User: How can one binder surface suit a patch where greasy side chains sit among acidic ones, with a lysine at the edge? The target is an antibiotic biosynthesis monooxygenase from Hyphomonadaceae, and the binder is a nanobody. Both are numbered sequentially along the chain shown.

Target sequence: MSPFYLFAEISPKPEHFEEARDAVMSIVQQTRDEPGCERFDLFENEAEHRLYLFEEWRDQADLDAHYEKPYTAEVFSKYENWLLRAPAVSKMQKRA

Starting nanobody: EVQLVESGGGLVQAGGSLRLSCVASGIKLKFGETAWYRQPPGNERDWVATIQLSITEYADSVKGRFTVSRDNAKNTLYLQMNSLEPEDTATYYCWDQLRDIWGQGTLVTVSS

Structure prediction before any mutation:
């Protein structure tokens, strides 16, 4: 199976930025421990109130399983009301 | 197996309304970006509307007339189409962004 890379841009409402960051922070280690999670890195630009995730998964099935985890579902539930716009998710190919 | 199945298409007079449904199995729609596209006869597939979480976006040509929504309990995506015009005639498809899967489509024909 070829590596499966995602880049996600998350745009929280300014008044919810720290809460949104902390929610995903709370699941980083658990996510990294999941079968097939090869990379799960959170980045922030505090001045712009923007969060970014760079993810690598073994295959689509492992990503689907991640979305079914209770801790992931909780983050999505919180995000329902915290975002300015829908997350922008890109599938990517590694070049270098 | 992951599947998306559209329904609700049909023949409708201009000015009328239809509600399309897209039932998903094998995935939960709640967690991802899902969208409606349409393919007019003899043309390419065009984006119509997107929902992710509770956030929706619409193509300019349908704003104010179409509403996308999702029923998480039924794992179903909806497209409410009001004030239909002949140019809305197309096969309508639902699409899941993360799995890059499409339904088979449902035909909407809007007559004068």
């Amino acid at each position: 199976m070829s590596p499966f890379y995602l880049f996600a841009e998350i745009s929280p409402k300014p008044e919810h930025f720290e809460e949104a960051r902390d929610a995903v922070m709370s699941i980083v280690q658990q996510t990294r421990d999941e079968p097939g999670c090869e990379r799960f890195d959170l980045f922030e630009n505090e001045a712009e109130h923007r969060l970014y995730l760079f993810e690598e998964w073994r295959d689509q099935a492992d990503l689907d399983a991640h979305y079914e985890k209770p801790y992931t579902a909780e983050v999505f539930s919180k995000y329902e009301n915290w975002l300015l716009r829908a997350p922008a998710v890109s599938k990517m190919q590694k070049r270098a | 197996e992951v599947q998306l199945v559209e329904s609700g298409g049909g023949l409708v007079q201009a000015g009328g309304s239809l509600r399309l449904s897209c039932v998903a199995s094998g995935i939960k729609l709640k967690f991802g970006e899902t969208a409606w596209y349409r393919q007019p006869p003899g043309n390419e597939r065009d984006w119509v509307a997107t929902i992710q979480l509770s956030i929706t976006e619409y193509a300019d040509s349908v704003k104010g007339r179409f509403t996308v929504s999702r029923d998480n309990a039924k794992n179903t995506l909806y497209l409410q189409m009001n004030s239909l015009e002949p140019e809305d005639t197309a096969t309508y498809y639902c699409w899941d962004q993360l799995r890059d899967i499409w339904g088979q489509g449902t035909l909407v024909t809007v007559s004068s």

Advisor: Every structure and every verdict here is computed, not measured, so whether any of these designs really binds is unknown. The target offers Tyr67, Phe76 and Leu83 as greasy surface, Asp64, Glu68 and Glu80 as acids, and Lys91 as a base. In the starting model, the binder's Lys28 pairs with Glu68 and its Arg99 with Asp64. Its Phe31 lies against Tyr67 and Phe76, Leu53 against Phe76, Tyr79 and Glu80, Ile55 against Arg85 and Ala86, and Leu98 against Tyr67.

User: The first mutant carries lysine 28 to arginine in CDR1 and leucine 53 to serine in CDR2. How does it fare?

Advisor: It takes a large predicted loss, so the starting design remains the parent sequence. Lys28 had a salt bridge to Glu68, and Leu53 had its greasy contacts, but the mutant's pose is too uncertain to read new ones. Serine is small and polar, so it probably replaces leucine poorly beside Phe76; the pair leaves arginine's share open.

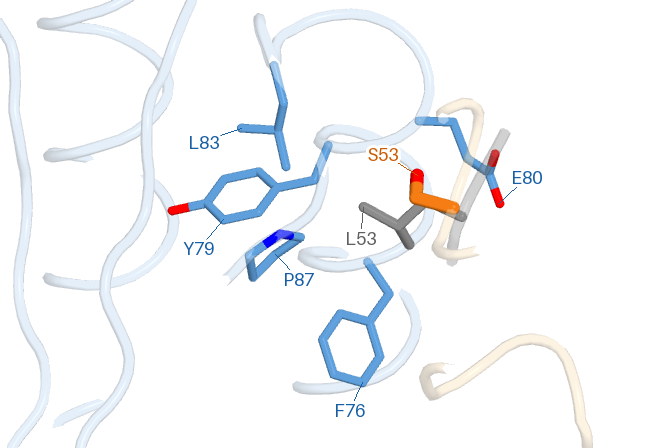
Leucine 53 to serine, laid onto the earlier design's pose, near Phe76, Tyr79 and Glu80, with the old side chain gray, the new one orange and the target's residues blue. In every panel, a dashed line is a polar contact in that particular model; some don't hold up in repeat predictions, and the text doesn't count them.

User: Now two neighbours in CDR3: arginine 99 to histidine and aspartate 100 to glutamate?

Advisor: A predicted gain, and both mutations enter the parent sequence. Arg99 packed on the target's Gln60 and paired with Asp64; His99 still touches both and hydrogen-bonds to Asp64. Asp100 had no steady contact, whereas Glu100 reaches Lys91. Glutamate's longer acidic side chain plausibly suits that lysine, though the two mutations are not separated.

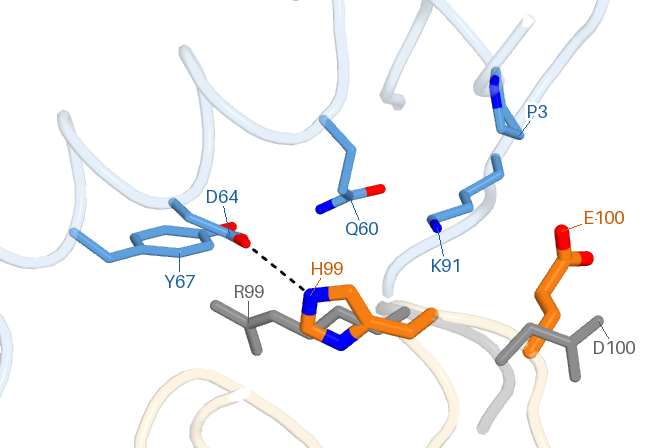
Arginine 99 to histidine and aspartate 100 to glutamate, near the target's Gln60, Asp64 and Lys91.

User: What about lysine 30 to histidine in CDR1 with leucine 53 to phenylalanine in CDR2?

Advisor: No real predicted change, and the parent sequence stays as it was. Residue 30 has no steady target contact before or after. Phe53 keeps Phe76 and Pro87 and adds Tyr79, Glu80 and Leu83, while elsewhere Phe31 loses Glu68 and Glu100 loses Lys91. Perhaps the new greasy contact and those losses offset each other.

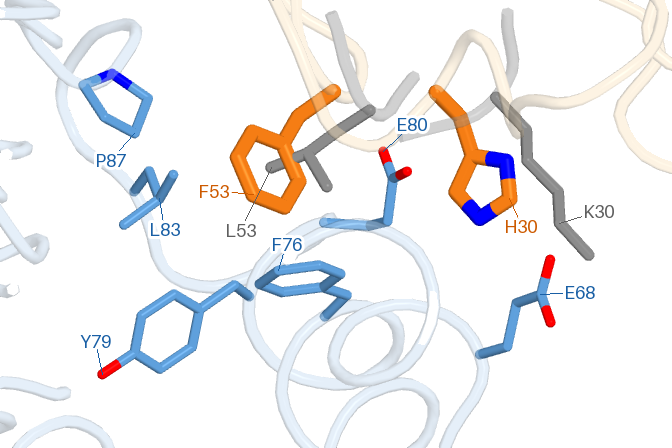
Lysine 30 to histidine and leucine 53 to phenylalanine, near the target's Phe76, Tyr79 and Leu83.

User: The next mutant pairs phenylalanine 31 to serine in CDR1 with histidine 99 to asparagine in CDR3. Does it hold up?

Advisor: No, the predicted loss is large, and the parent sequence is kept. Phe31 had been lying on Tyr67 and Glu68, and His99 had been bonded to Asp64, but the model no longer settles on a placement for the mutant. Serine offers far less surface to Tyr67 than phenylalanine does, which may contribute; how much each mutation costs is unresolved.

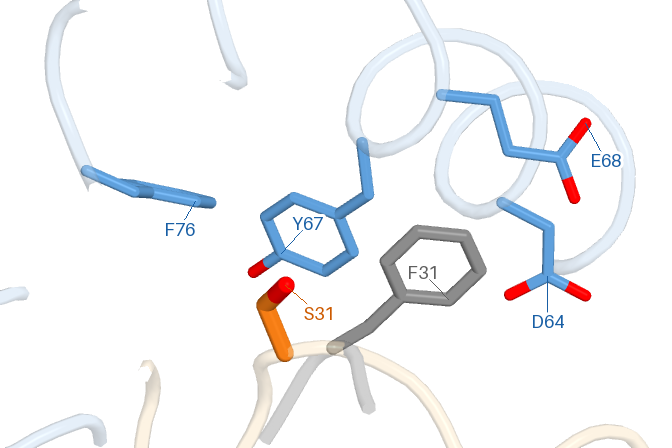
Phenylalanine 31 to serine, near the target's Tyr67, Glu68 and Phe76.

User: And phenylalanine 31 to aspartate, together with glutamate 100 to lysine in CDR3?

Advisor: This is another large predicted loss, and neither mutation is carried forward. The parent's Phe31 touches Tyr67 and Glu68, and its Glu100 touches Lys91; the mutant's own contacts cannot be read with any confidence. Both mutations put like charges near each other, aspartate by Glu68 and lysine by Lys91, so repulsion is a reasonable suspicion.

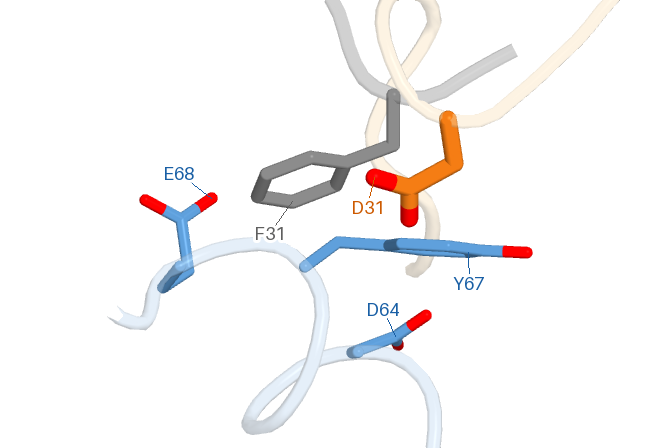
Phenylalanine 31 to aspartate, near the target's Asp64, Tyr67 and Glu68.

User: Suppose lysine goes in at two places, phenylalanine 31 to lysine and leucine 53 to lysine?

Advisor: The mutant suffers a large predicted loss, leaving the parent sequence unchanged. Phe31 had Tyr67 and Glu68, Leu53 had Phe76 and Pro87, and no trustworthy arrangement replaces them. A nearby acid might have welcomed a lysine at 31, but two charged side chains in place of two greasy ones probably sacrifice too much hydrophobic contact.

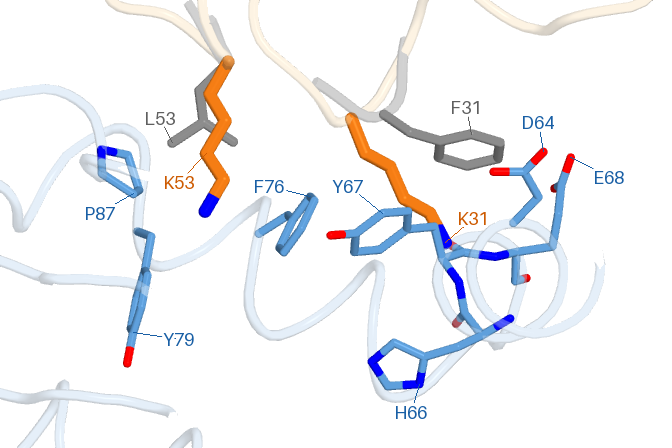
Phenylalanine 31 to lysine and leucine 53 to lysine, laid onto the earlier design's pose, near the target's Tyr67, Glu68 and Phe76.

User: Then a greasier pair: phenylalanine 31 to leucine in CDR1 and serine 54 to leucine in CDR2?

Advisor: A predicted loss, though not a large one, and the parent sequence stands. Leu31 still packs on Tyr67 and picks up Phe76, but gives up Glu68. Ser54 had a hydrogen bond to Glu80, while Leu54 merely lies against that acid. Leucine's side chain cannot hydrogen-bond, which may matter here, but the model does not divide the loss between the two positions.

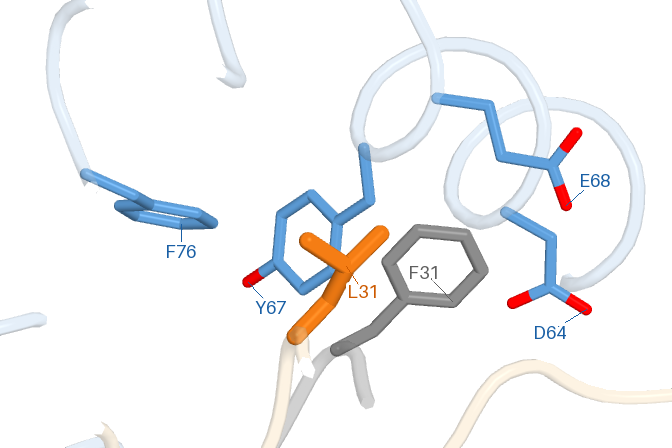
Phenylalanine 31 to leucine, near the target's Tyr67, Glu68 and Phe76.

User: How about isoleucine 55 to alanine in CDR2 with leucine 98 to histidine in CDR3?

Advisor: The predicted loss is large, and the parent sequence remains. Ile55 packed on Arg85 and Ala86; Leu98 packed on Leu63 and Tyr67, with its backbone hydrogen-bonded to Lys91. None of this can be traced reliably in the mutant. Alanine is smaller and histidine more polar, so both mutations likely weaken greasy contact.

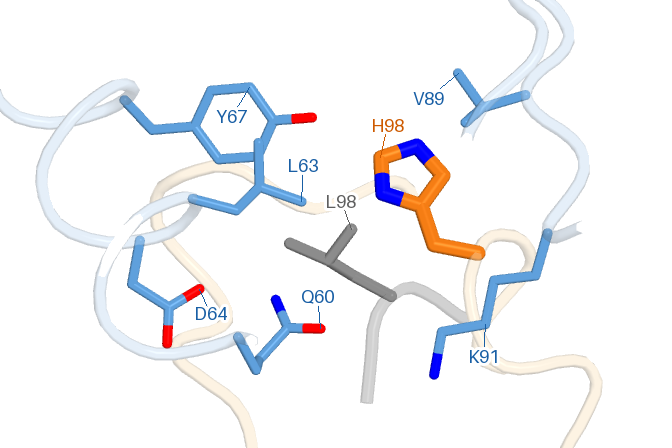
Leucine 98 to histidine, near the target's Leu63, Tyr67 and Lys91.

User: The same CDR3 position again, leucine 98 to isoleucine, now with phenylalanine 31 to asparagine?

Advisor: Here there is a predicted gain, and both mutations join the parent sequence. Asn31 keeps its contact with Tyr67 and adds a hydrogen bond to Glu68. Ile98 trades Tyr67 for Leu6 and Lys91, stays on Leu63, and keeps its backbone hydrogen bond to Lys91. A polar, uncharged asparagine plausibly suits the spot between an aromatic ring and an acid, though the credit may belong to either mutation or both.

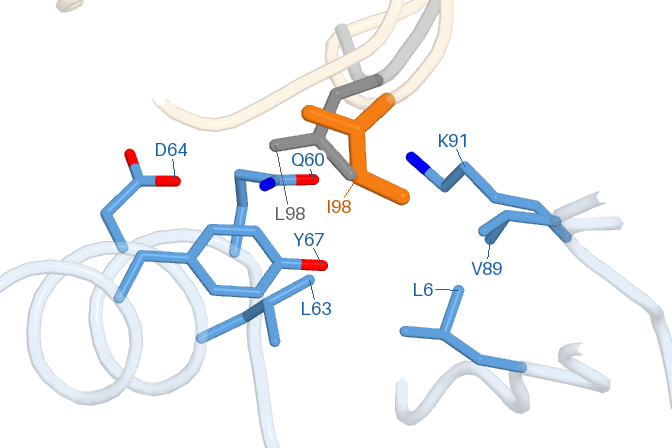
Leucine 98 to isoleucine, near the target's Leu6, Leu63 and Lys91.

User: Now a single mutation in CDR2, isoleucine 55 to phenylalanine?

Advisor: It brings a predicted gain, and phenylalanine 55 enters the parent sequence. Ile55 covered Arg85 and Ala86; Phe55 covers those plus Leu83 and Leu84. Nearby, Gln52's side chain now hydrogen-bonds to the backbone of Pro87 but no longer packs on it, and Ser54's backbone bonds to Glu80. The larger aromatic side chain probably helps by covering more of the greasy loop, and with nothing else mutated the gain is its own.

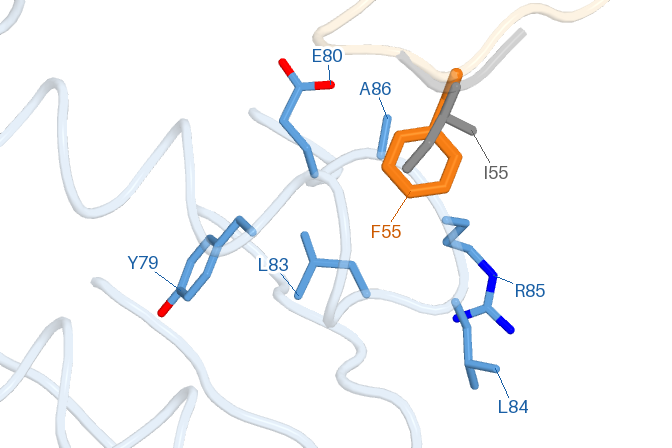
Isoleucine 55 to phenylalanine, near the target's Leu83, Leu84, Arg85 and Ala86.

User: What of lysine 28 to aspartate in CDR1 with leucine 53 to valine in CDR2?

Advisor: That gives a large predicted loss, and the parent sequence is retained. Lys28 had its salt bridge to Glu68, and Leu53 lay on Phe76, Glu80 and Pro87; the mutant has no pose firm enough to compare. Aspartate brings a negative charge towards Glu68, a likely source of repulsion, but valine's part cannot be excluded.

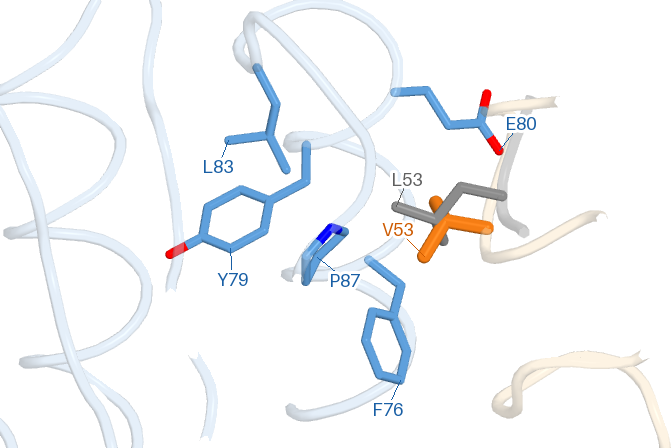
Leucine 53 to valine, near the target's Phe76, Glu80 and Pro87.

User: And glutamine 52 to alanine in CDR2, on its own?

Advisor: The prediction is essentially level with the parent sequence, which therefore stays. Gln52 packed on Ala86 and its side chain bonded to the backbone of Pro87; Ala52 keeps only a faint touch on Ala86. Leu53 also loses Pro87, and Ser54 its backbone bond to Glu80. The contacts alone don't explain why so many losses cost so little.

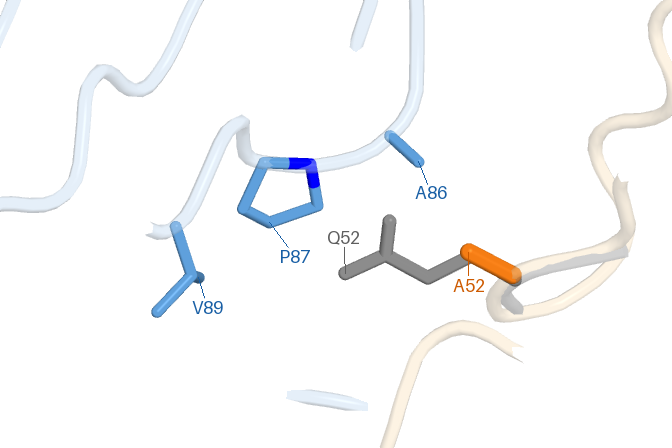
Glutamine 52 to alanine, near the target's Ala86 and Pro87.

User: Glycine 32 to serine in CDR1, also alone?

Advisor: No meaningful predicted difference, so glycine remains in the parent sequence. Neither residue makes steady contact with the target. In this model Ser54, in CDR2, loses both its backbone and its side-chain hydrogen bonds to Glu80, yet the ranking hardly moves. Those bonds may therefore count for less than their number suggests.

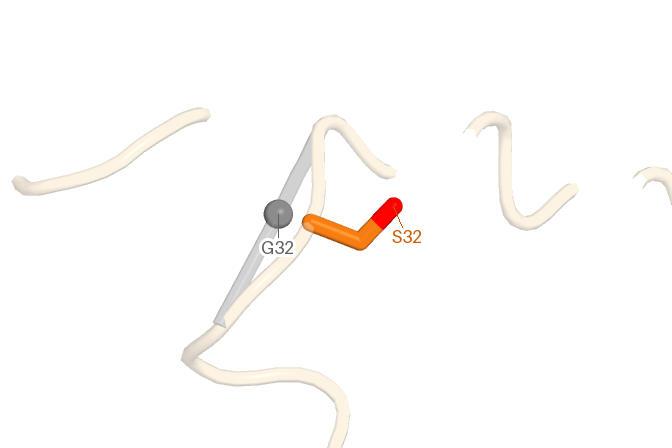
Glycine 32 to serine, with no target residue close enough to be drawn.

User: Next, phenylalanine 55 to tryptophan in CDR2 with glutamate 100 to valine in CDR3?

Advisor: A large predicted loss follows, and neither mutation is kept. Trp55 holds Leu83, Arg85 and Ala86 and gains Glu80, but drops Leu84. Glu100 had packed on Lys91 and formed a salt bridge with it, whereas Val100 only grazes that lysine. Valine has no charge to offer Lys91, which may explain part of the loss; tryptophan's effect is not isolated.

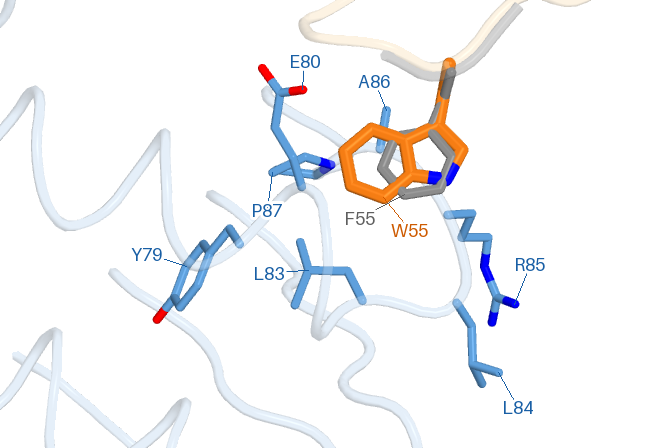
Phenylalanine 55 to tryptophan, near the target's Glu80, Leu83, Leu84 and Ala86.

User: Leucine 53 to methionine, along with glutamate 100 to arginine?

Advisor: This mutant comes out about even with the parent sequence, which is unchanged. Met53 gives up Phe76, keeps Glu80 and Pro87, and adds Tyr79 and Leu83. Arg100 loses the salt bridge to Lys91 but still packs there, and its side chain hydrogen-bonds to that residue's backbone. Methionine is also long and greasy, so it is probably a fair stand-in for leucine.

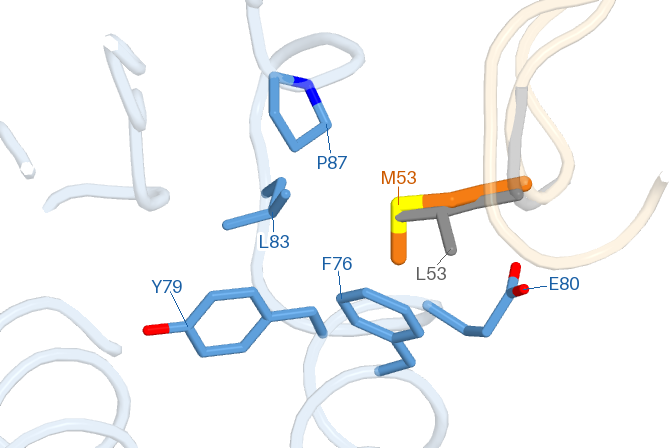
Leucine 53 to methionine, near the target's Phe76, Tyr79, Glu80 and Leu83.

User: Asparagine 31 to isoleucine in CDR1 and leucine 53 to lysine in CDR2?

Advisor: The predicted loss is large, and the parent sequence holds. Asn31 had Tyr67 and a hydrogen bond to Glu68; Leu53 had Phe76, Glu80 and Pro87. The mutant's interface is too poorly defined to show what remains. Isoleucine's side chain cannot hydrogen-bond to Glu68, a plausible cost, though the lysine may matter as much or more.

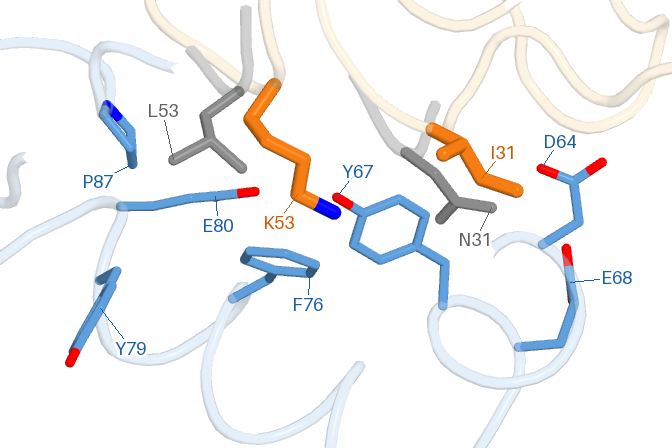
Asparagine 31 to isoleucine and leucine 53 to lysine, near the target's Tyr67, Glu68, Phe76 and Glu80.

User: Lysine 30 to arginine in CDR1 with leucine 53 to serine in CDR2?

Advisor: It shows a large predicted loss, and both mutations are dropped. Arg30 keeps the salt bridge to Glu68 that Lys30 makes in the parent sequence. Ser53, by contrast, retains only a slight touch on Glu80, and Ser54 loses its hydrogen bonds to the same acid. Serine's small, polar side chain is the likelier culprit, though the pair is not separated.

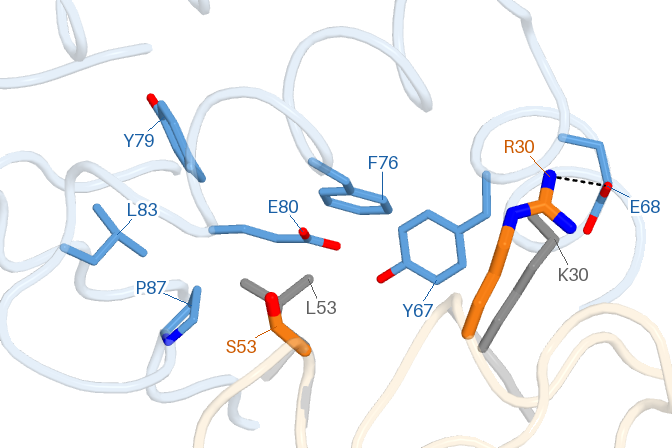
Lysine 30 to arginine and leucine 53 to serine, near the target's Glu68, Phe76, Glu80 and Pro87.

User: Two adjacent CDR2 mutations, serine 54 to arginine and phenylalanine 55 to histidine?

Advisor: Again the predicted loss is large, and the parent sequence is untouched. Ser54 had hydrogen bonds to Glu80, and Phe55 covered the stretch from Leu83 to Ala86; no dependable contacts can be assigned to the mutant. Histidine is more polar than phenylalanine, so it probably suits the two leucines less well, but arginine's contribution is unknown.

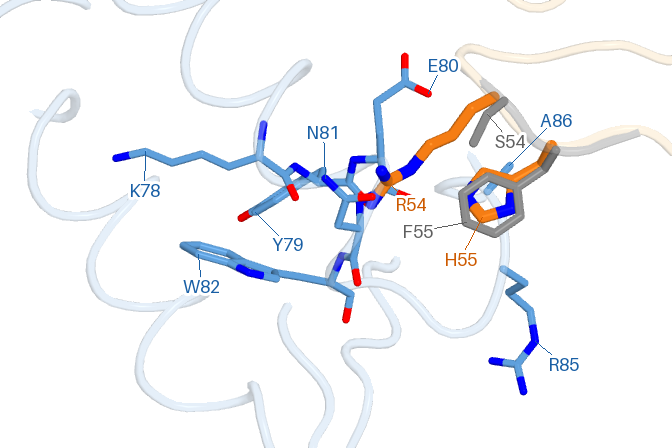
Serine 54 to arginine and phenylalanine 55 to histidine, laid onto the earlier design's pose, near the target's Glu80, Arg85 and Ala86.

User: Finally, phenylalanine 55 to leucine, alone?

Advisor: A predicted loss, of moderate size, so phenylalanine stays. Leu55 still packs on Arg85 and Ala86 but no longer reaches Leu83 or Leu84. Gln52 also loses its bond to the Pro87 backbone, and Ser54 its backbone bond to Glu80. Leucine's smaller side chain probably covers too little of the loop.

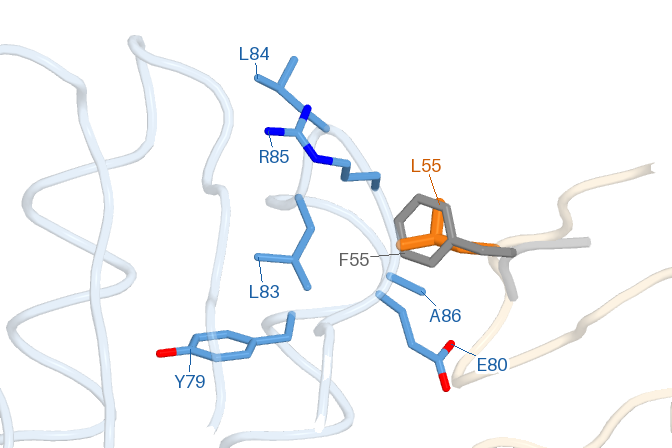
Phenylalanine 55 to leucine, near the target's Leu83, Leu84, Arg85 and Ala86.

User: Which design ends up best?

Advisor: The parent sequence as it stood once phenylalanine 55 went in. It differs from the start by asparagine 31, phenylalanine 55, isoleucine 98, histidine 99 and glutamate 100, and together they give a large predicted gain over the starting design. Confidence in its modelled interface is only moderate.

Best design: EVQLVESGGGLVQAGGSLRLSCVASGIKLKNGETAWYRQPPGNERDWVATIQLSFTEYADSVKGRFTVSRDNAKNTLYLQMNSLEPEDTATYYCWDQIHEIWGQGTLVTVSS

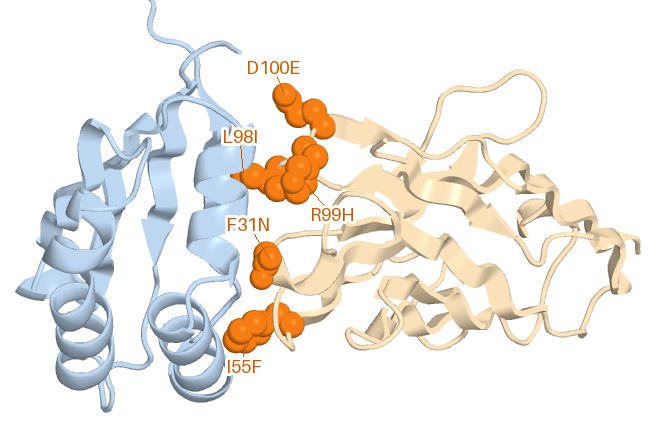
The whole final complex, with the target pale blue, the binder pale orange and the side chains that differ from the start as orange spheres.

User: So what does this target want from a binder?

Advisor: The predictions favor a large aromatic at 55 over Leu83 to Ala86. This is the best-supported lesson, because isoleucine and leucine each rank lower in single-mutation comparisons. Position 53 favors a sizable greasy side chain: leucine, phenylalanine and methionine rank alike, while every mutant with serine, lysine or valine there falls far behind, always with a second mutation present.

Around Glu68, the predictions favor keeping lysine at 28 and a polar, uncharged asparagine at 31, and avoiding aspartate at either. In CDR3 they favor isoleucine at 98 against Leu6 and Leu63, histidine at 99 near Gln60 and Asp64, and glutamate at 100 facing Lys91. These choices arrived in pairs, so their separate worth is uncertain, and arginine at 100 also ranks level beside methionine 53. Gln52 looks replaceable by alanine, and Gly32 by serine. A hydrogen bond seen in a model is thus weaker guidance than well-covered greasy surface and sensibly matched charge.